# Reading a nanobody interface, change by change

The target is UPF0311 protein F9K19_16330 from Alphaproteobacteria.

Target sequence: MTPHLELVATLSVEIDQPYVVGEIGTGLREMIPIRGGRVGGPLISGRVLPGGADWCLTRADGGIEIWARYTIETHDGVLVSVLNPGVARQDGSGDFVGRTTPQFEVAPGPYAWLREHVFVGTLKTNAAGTDVALSFFRVD

Starting nanobody, numbered sequentially along the chain: DVQLQESGGGLVQAGGSLRLSCAASGSILSLRQVGWWRQAPGKEREFVARIYGGEFTILADSVKGRFTISIDSAENTLALQMNRLKPEDTAVYYCFAYNKSSYWGQGTQVTVSS

The predicted pose of the binder on its target:
């Protein structure tokens, strides 16, 4: 059985200047604040709330371990907690490109299906470095 | 907006050394990342070396033990010391900085003759 991907949402996540924790023995730890953002459907739409961050780790081999935590407010007012771990690397244009495995927490209701599926994601920074473009997919 | 200008490229015989330098329009130590990439004819641009936060250094496997990256804070320059050069190191070398956006220099040619 070959898995298929269903587009769940596209996101534009607004980021701020990183705070640098420094070399922690396994790589360079940074915390990149999330100021907000937008979530376009088709299955979830709304906004990204401020107060999240990516606690990324840059390894000595140049790979980046992503660990982003934030909250989505849907257009109809439901809060969805997101943990988005993954890996990224800087390409030859200088953009960060990555793949993720987002995880969701939500109360019972119209978005409860988020608790019953496996998801994957893609990310890329924009040319201006102010936003991270993501797409979330449900594995079917 | 960060402007970067490389210098120090040229022709050198295999086994020789070159030192590349990169001047920045603003403080190099205030940049999240500075580094060097290179592009050989017919190939994609590839990573050579970088420094995060002025302290955390990463070198590509192909240059480890031969190249050293450093910041001269007094001169506000990024340097790449290239030793034991090989013909396969022939490329245009680009100074690179990242601080929310990517900034590239114009490139300096390094040619290593056998």
């Amino acid at each position: 059985m070959t898995p298929h991907l269903e587009l769940v949402a596209t996101l534009s996540v607004e980021i701020d200047q990183p705070y640098v924790v420094g070399e922690i023995g396994t790589g360079l730890r940074e915390m990149i604040p999330i100021r907000g953002g937008r979530v376009g459907g088709p299955l979830i739409s709304g906004r990204v709330l401020p107060g999240g961050a990516d606690w990324c780790l840059t390894r000595a081999d140049g790979g980046i371990e992503i660990w982003a935590r934030y909250t989505i407010e849907t257009h109809d007012g439901v809060l969805v907690s997101v943990l988005n771990p993954g890996v990224a690397r800087q390409d030859g244009s200088g953009d960060f490109v990555g793949r993720t495995t987002p995880q969701f927490e939500v109360a019972p209701g119209p978005y409860a299906w988020l608790r019953e599926h496996v998801f994957v994601g893609t990310l890329k920074t924009n040319a201006a470095g102010t936003d991270v473009a993501l797409s979330f997919f449900r594995v079917d | 907006d960060v402007q970067l200008q490389e210098s120090g490229g040229g022709l050198v015989q295999a086994g020789g050394s070159l030192r590349l330098s990169c001047a920045a329009s603003g403080s190099i130590l205030s940049l999240r990342q500075v580094g060097w990439w290179r592009q050989a004819p017919g190939k994609e641009r590839e990573f050579v070396a970088r420094i995060y936060g002025g302290e955390f250094t990463i070198l590509a496997d192909s240059v480890k033990g031969r190249f050293t990256i450093s910041i001269d804070s007094a001169e506000n320059t990024l340097a790449l010391q290239m030793n034991r050069l090989k013909p396969e190191d022939t490329a245009v070398y680009y100074c690179f900085a990242y601080n929310k956006s990517s900034y590239w220099g114009q490139g300096t040619q390094v040619t290593v003759s056998s």

Every structure and binding verdict here comes from computation, and none from experiment.

## Trial 1

Q: Binder Gln33 hydrogen-bonds to target Gln90, and binder Ser101 to the backbone of target Ala128. In CDR2, Phe56 lies against target Glu23, Gly27, Leu28, Thr58 and Arg59. Evaluate Q33Y+F56M+S101I: better binder, worse binder, or equivalent?

A: Worse, by prediction, so the starting design remains the incumbent. The variant finds no reliable pose. Losing a broad aromatic face or disturbing the hydrogen bonds could be responsible, but the changes cannot be separated.

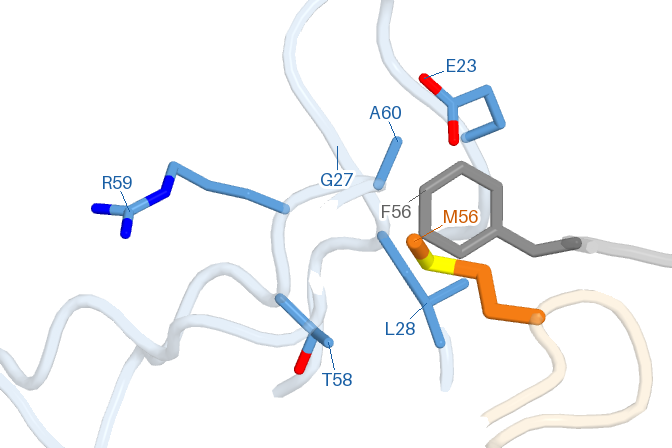
F56M beside target Glu23, Leu28, Thr58 and Arg59, with the old side chain gray, the new one orange and target residues blue. Each close-up shows one of several predicted models, with close polar atoms joined by dashes; the text follows the consensus of the predictions, so the two can differ.

## Trial 2

Q: Binder Arg32, in CDR1, rests on target Pro18 and forms a salt bridge with Glu30. Binder Arg50 grazes target Gly62 and Gln90, while Lys100, in CDR3, meets target Gly129 through packing and a backbone hydrogen bond. Would R32H+R50H+K100R be worth keeping?

A: Yes, predicted binding improves, and this becomes the incumbent. His32 keeps target Pro18 and hydrogen-bonds to Glu30, while His50 stays marginal. Arg100 retains the backbone bond, adding a salt bridge to target Asp16 and a hydrogen bond to the Ile15 backbone. Binder framework residues Arg45 and Trp104 also pick up target Gly92. Arginine's branched, hydrogen-bonding tip plausibly helps, though the credit belongs to the set.

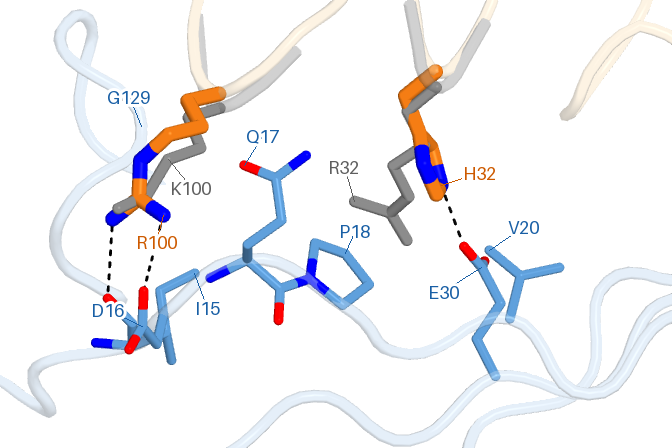
K100R and R32H with target Ile15, Asp16, Pro18, Glu30 and Gly129.

## Trial 3

Q: Binder Phe96, in CDR3, packs against target Gln90 and Gly94. Suppose F96S were present. Would the nanobody become a poorer binder?

A: No, it is predicted to be about as good as before, and the incumbent stays. Ser96 makes no lasting contact. Binder His32 also leaves target Pro18, and binder Arg45 and Arg100 lose their bonds to the target's Gly92 and Ile15 backbones. The contacts do not explain why this costs so little, but the ring seems dispensable here.

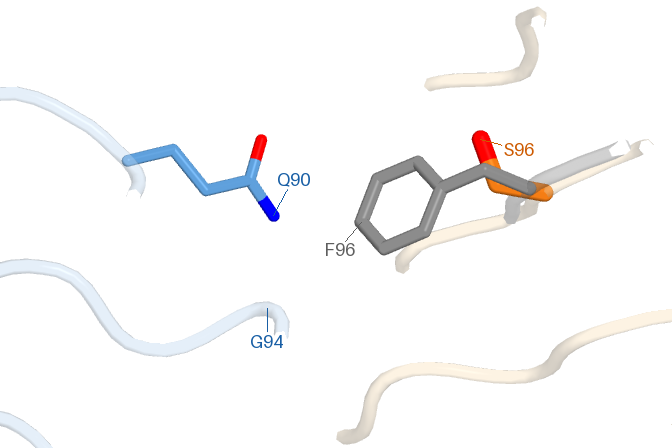
F96S next to target Gln90 and Gly94.

## Trial 4

Q: Binder Phe96 still sits against target Gln90 and Gly94. True or false: F96W makes the nanobody a weaker binder.

A: True, the modelled binding weakens, and the change is dropped. No dependable pose emerges. Since serine was tolerated, the likely trouble is that tryptophan's double ring needs more room than this spot offers.

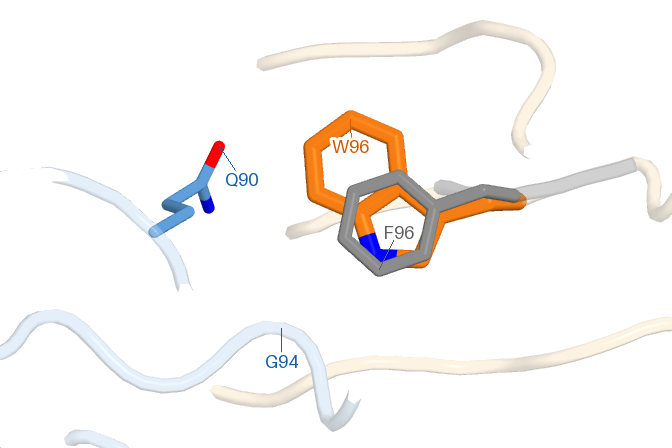
F96W with target Gln90 and Gly94.

## Trial 5

Q: In CDR2, binder Tyr52 covers target Leu28 and Thr58, and binder Ile58 touches target Ala60. Is the Y52D+I58L variant a stronger binder?

A: No, it is predicted to be far weaker, and the incumbent holds. The model cannot place it with confidence. A carboxylate against a leucine would give up water without gaining a polar partner, a plausible penalty, although the reshaped side chain at binder position 58 may also contribute.

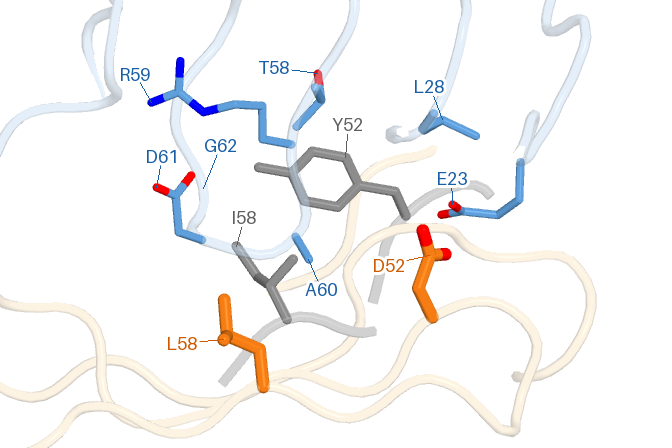
Y52D and I58L near target Leu28, Thr58, Ala60 and Gly62.

## Trial 6

Q: Binder Tyr52 lies on target Leu28 and Thr58, while its neighbour Gly53 has no consistent contact. How would you characterise the impact of Y52I+G53A on the bound state?

A: The computed bound state is greatly stabilised, giving a new incumbent. Ile52 packs on target Leu28, and the new methyl group of Ala53 reaches Val20. Binder Phe47 gains target Asp61, Phe56 gains Ala60, and binder Leu59 forms a backbone-to-backbone hydrogen bond with Ala60.

Meanwhile, binder Arg100 loses its salt bridge, and Ser101 and Ser102 lose their bonds to the target's Ala128 and Gly94 backbones. Compact nonpolar side chains probably let CDR2 seat more snugly, outweighing those losses, but neither change is tested alone.

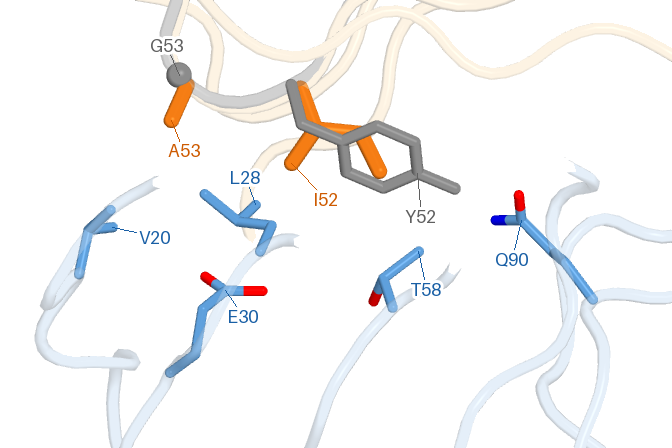
Y52I and G53A with target Val20, Leu28 and Thr58.

## Trial 7

Q: Binder Tyr98, in CDR3, packs on the target's own Phe96, a strand residue. Evaluate Y98H: better binder, worse binder, or equivalent?

A: A better binder in the prediction, so His98 joins the incumbent. The smaller ring keeps the contact with target Phe96. Binder Arg100 now bonds to the target's Gly129 backbone in place of the earlier backbone-to-backbone pairing. Histidine may let the loop settle differently, though such similar contacts leave the gain largely unexplained.

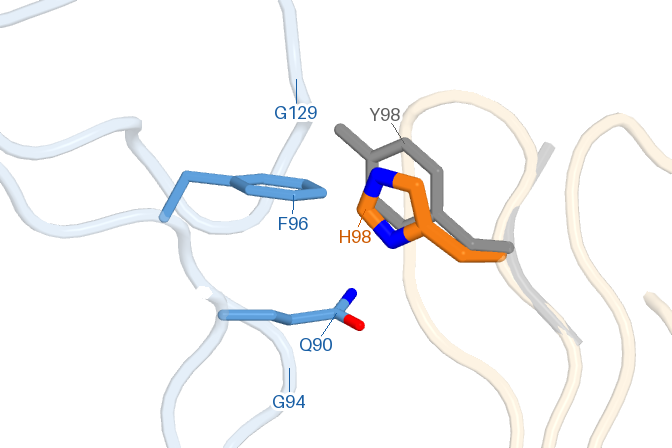
Y98H beside target Gln90, Phe96 and Gly129.

## Trial 8

Q: Binder Phe96 meets target Gln90 and Gly94. Binder Arg100 now hydrogen-bonds to the backbones of target Ile15 and Gly129 and lies along Gln17, Gly129 and Thr130. If F96N+R100L were adopted, would it be worth keeping?

A: No, predicted binding declines sharply, and both are discarded. Asn96 only brushes target Gln90. Leu100 packs on target Ile15, Gln17 and Thr130, but its side chain cannot hydrogen-bond. Binder Ser102 regains its bond to target Gly94, while binder Phe47, Ile58 and Leu59 lose their hold on the Ala60–Asp61 loop. Exposed target backbone probably prefers arginine's donors, though Asn96 may share the blame.

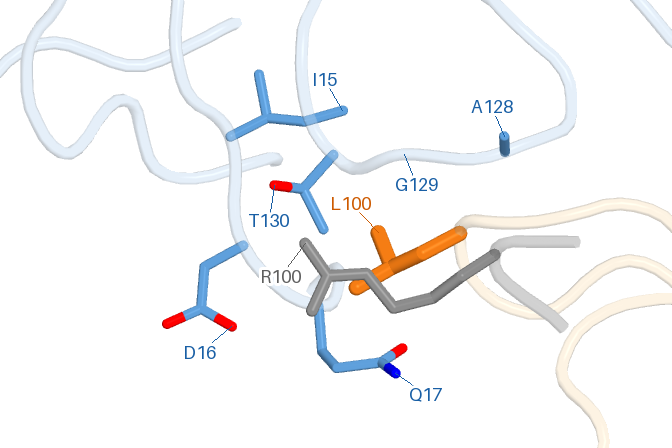
R100L among target Ile15, Gln17, Gly129 and Thr130.

## Trial 9

Q: Binder Ser101 now only skims target Ala127 and Ala128. Suppose S101D were present. Would the nanobody become a poorer binder?

A: Yes, a poorer one is predicted, so serine stays. Asp101 touches the same alanines just as lightly, but neighbouring Arg100 loses its hydrogen bond to target Gly129. The new negative charge may draw the arginine aside or shift the loop. A residue with little contact of its own can still matter.

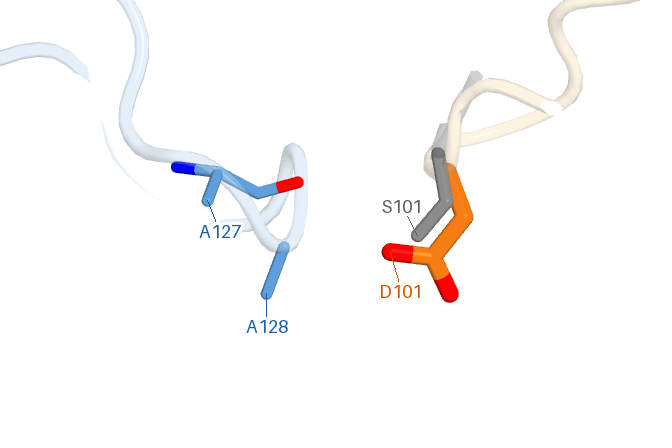
S101D near target Ala127 and Ala128.

## Trial 10

Q: Binder Phe96 rests on target Gln90 and Gly94, and binder Ser102 lightly touches target Ser93 and Gly94. True or false: F96V+S102Y makes the nanobody a weaker binder.

A: True, it is predicted to be much weaker, and the incumbent is unchanged. No trustworthy pose is found. Shrinking binder position 96 was tolerated earlier, which casts suspicion on the bulky tyrosine, but branched valine need not behave like serine.

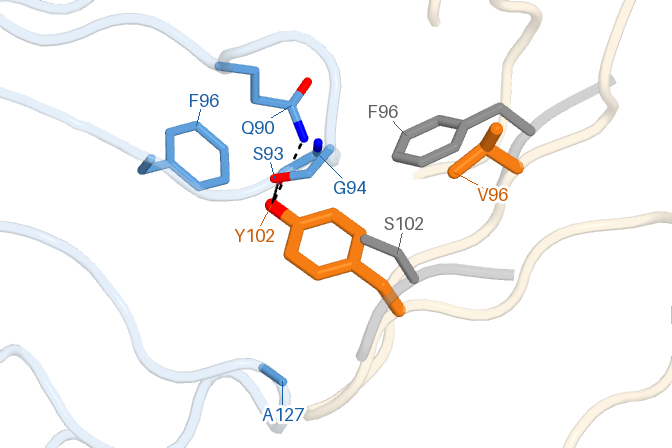
F96V and S102Y with target Gln90, Ser93 and Gly94.

## Trial 11

Q: Binder Ile58 packs on target Ala60 and Gly62, and binder Leu59 pairs its backbone with Ala60. Binder Arg100 bonds to target Ile15 and Gly129 and touches Gln17 and Thr130. Is the I58M+L59I+R100Y variant a stronger binder?

A: No, it is weaker in the model and is set aside. Met58 keeps target Gly62 but trades Ala60 for Thr58. Ile59 preserves the backbone bond, which needs no particular side chain. Tyr100 retains only target Gln17, so the loss of arginine's hydrogen bonds is a likely, though unisolated, cause.

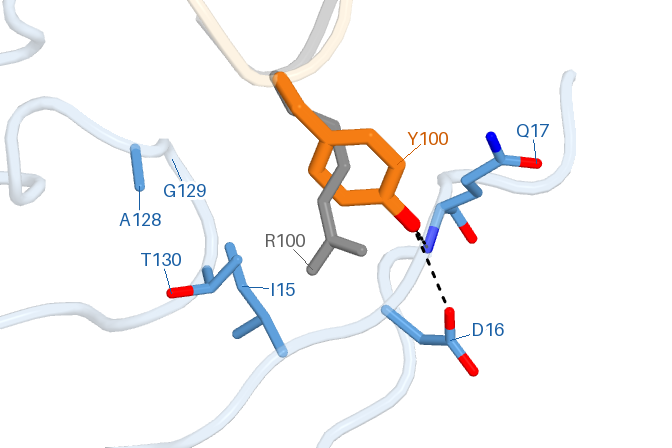
R100Y with target Ile15, Gln17, Gly129 and Thr130.

## Trial 12

Q: Binder Ile58 sits against target Ala60 and Gly62, at a loop and its adjoining strand. How would you characterise the impact of I58Y on the bound state?

A: The modelled bound state is severely destabilised, so isoleucine stays. Tyr58 leaves both partners for target Thr58. Binder Phe56 loses target Gly27 and Thr58 while gaining Gly22, and binder Phe47 loses Asp61. Restored hydrogen bonds from binder Ser101 and Ser102 do not compensate. The ring appears too large for isoleucine's place and seems to displace its neighbours.

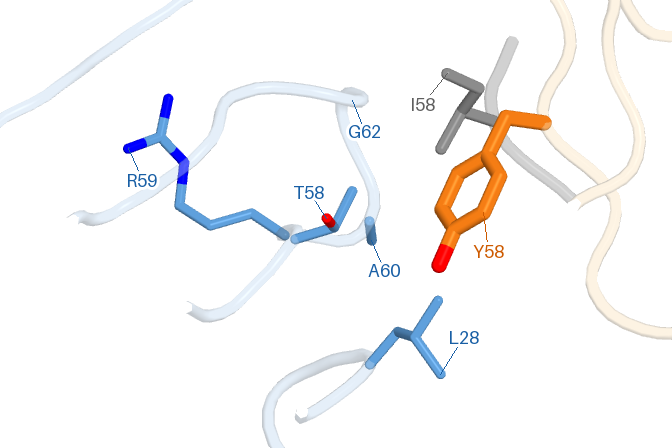
I58Y near target Thr58, Ala60 and Gly62.

## Trial 13

Q: Binder Gln33 hydrogen-bonds to target Gln90, and binder Ile58 contacts target Ala60 and Gly62. Evaluate Q33N+I58D: better binder, worse binder, or equivalent?

A: Far worse, as computed, and neither change is kept. The variant has no convincing pose. The shorter asparagine may fall short of target Gln90, while aspartate brings negative charge to a nonpolar contact near target Asp61. Either could account for the result.

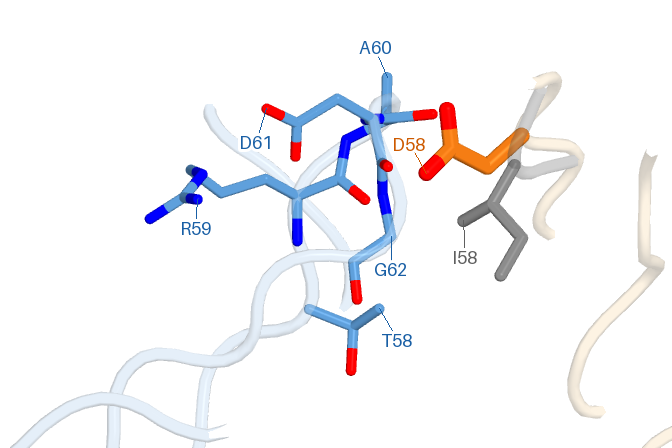
I58D near target Ala60, Asp61 and Gly62, with the variant laid onto the earlier design's pose.

## Trial 14

Q: Binder Ile58 touches target Ala60 and Gly62, His98 meets target Phe96, and Arg100 bonds to the target's Ile15 and Gly129 backbones. Would I58W+H98N+R100S be worth adopting?

A: No, predicted binding falls steeply, and the incumbent stands. The binder's placement becomes uncertain. Tryptophan probably repeats the crowding inferred for tyrosine at position 58, while the other changes remove a ring and a long hydrogen-bond donor. Their individual costs are unknown.

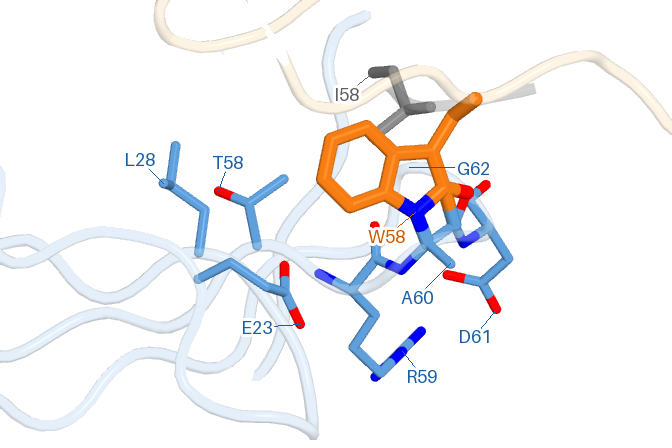
I58W beside target Thr58, Ala60, Asp61 and Gly62.

## Trial 15

Q: Binder Thr57 grazes target Ala60, binder Asn99 grazes target Gln17, and binder Phe96 packs on target Gln90 and Gly94. Suppose T57F+F96N+N99T were present. Would the nanobody become a poorer binder?

A: Yes, a far poorer one by prediction, so the set is dropped. Phe57 and Thr99 find no stable partners, and Asn96 scarcely reaches target Gln90. Binder Arg100 recovers its salt bridge with target Asp16, and Ser102 its bond to Gly94. However, binder Phe47, Leu59 and Trp104 lose target Asp61, Ala60 and Gly92, respectively. As in trial 8, Asn96 accompanies a loosened grip on the Ala60 loop, a suggestive pattern that does not establish cause.

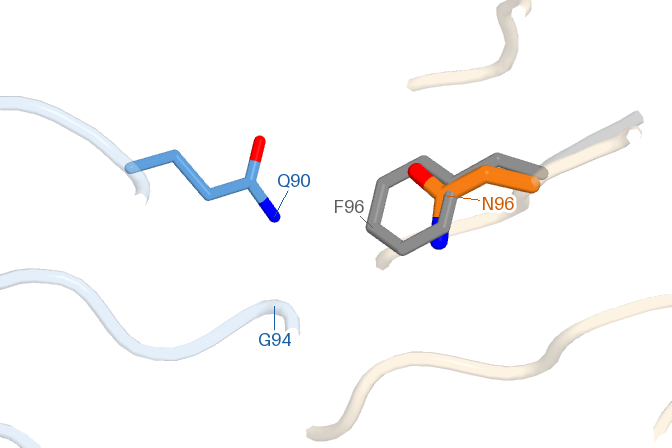
F96N with target Gln90 and Gly94.

## Trial 16

Q: Binder Ala53 packs on target Val20, His98 lies on target Phe96, and Asn99 just reaches target Gln17. True or false: A53V+H98Y+N99Q makes the nanobody a weaker binder.

A: True, it is expected to be far weaker, and the incumbent stays. No pose is reliable. H98Y undoes an earlier gain, but Tyr98 allowed a defined pose before, so the other changes probably contribute. Valine may be too bulky beside target Val20.

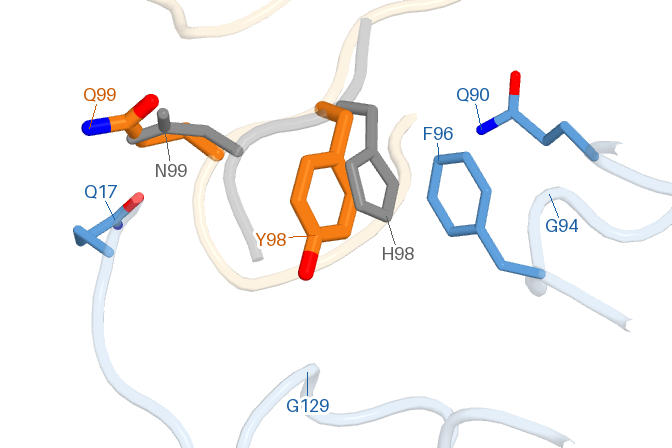
H98Y and N99Q near target Gln17 and Phe96, with the variant laid onto the earlier design's pose.

## What the predictions favor

The best design is the incumbent from trial 7, carrying R32H+R50H+Y52I+G53A+Y98H+K100R. It is predicted to bind far better than the start, with a confidently modelled interface.

Final sequence: DVQLQESGGGLVQAGGSLRLSCAASGSILSLHQVGWWRQAPGKEREFVAHIIAGEFTILADSVKGRFTISIDSAENTLALQMNRLKPEDTAVYYCFAHNRSSYWGQGTQVTVSS

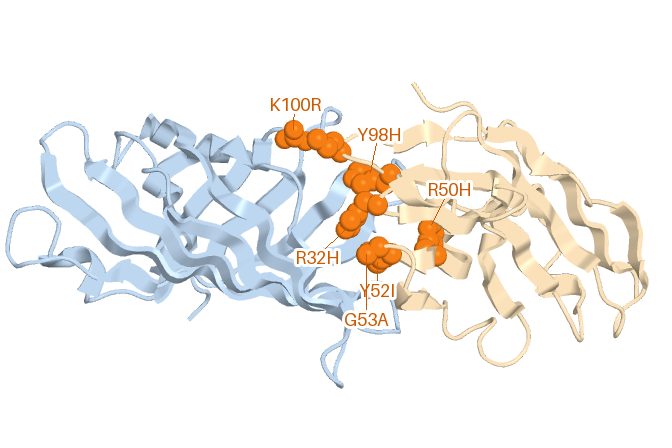
The whole final complex, with the target pale blue, the binder pale orange and side chains that differ from the start as orange spheres.

In CDR2, the predictions favor compact nonpolar side chains: Ile52 on target Leu28 and Thr58, Ala53 on Val20, and Ile58 on Ala60 and Gly62. Binder Phe56 spreads an aromatic face beside them, while Phe47 and the Leu59 backbone hold the target's Ala60–Asp61 loop.

In CDR3, they favor histidine over tyrosine at position 98, against target Phe96, and a long hydrogen-bond donor, Arg100, for the target's Ile15 and Gly129 backbones, although arginine is never tested alone. In CDR1, polar His32 and Gln33 meet target Glu30 and Gln90. Framework Trp37, Arg45 and Trp104 cover the target's Gln90–Ser93 stretch.

The clearest things to avoid in the binder are tyrosine at 58, tryptophan at 96 and aspartate at 101, each unfavorable alone. Aspartate at 52 or 58 is also suspect, on evidence from combined changes. Overall, the predictions favor a snug CDR2 fit, even at the price of a salt bridge or peripheral hydrogen bonds.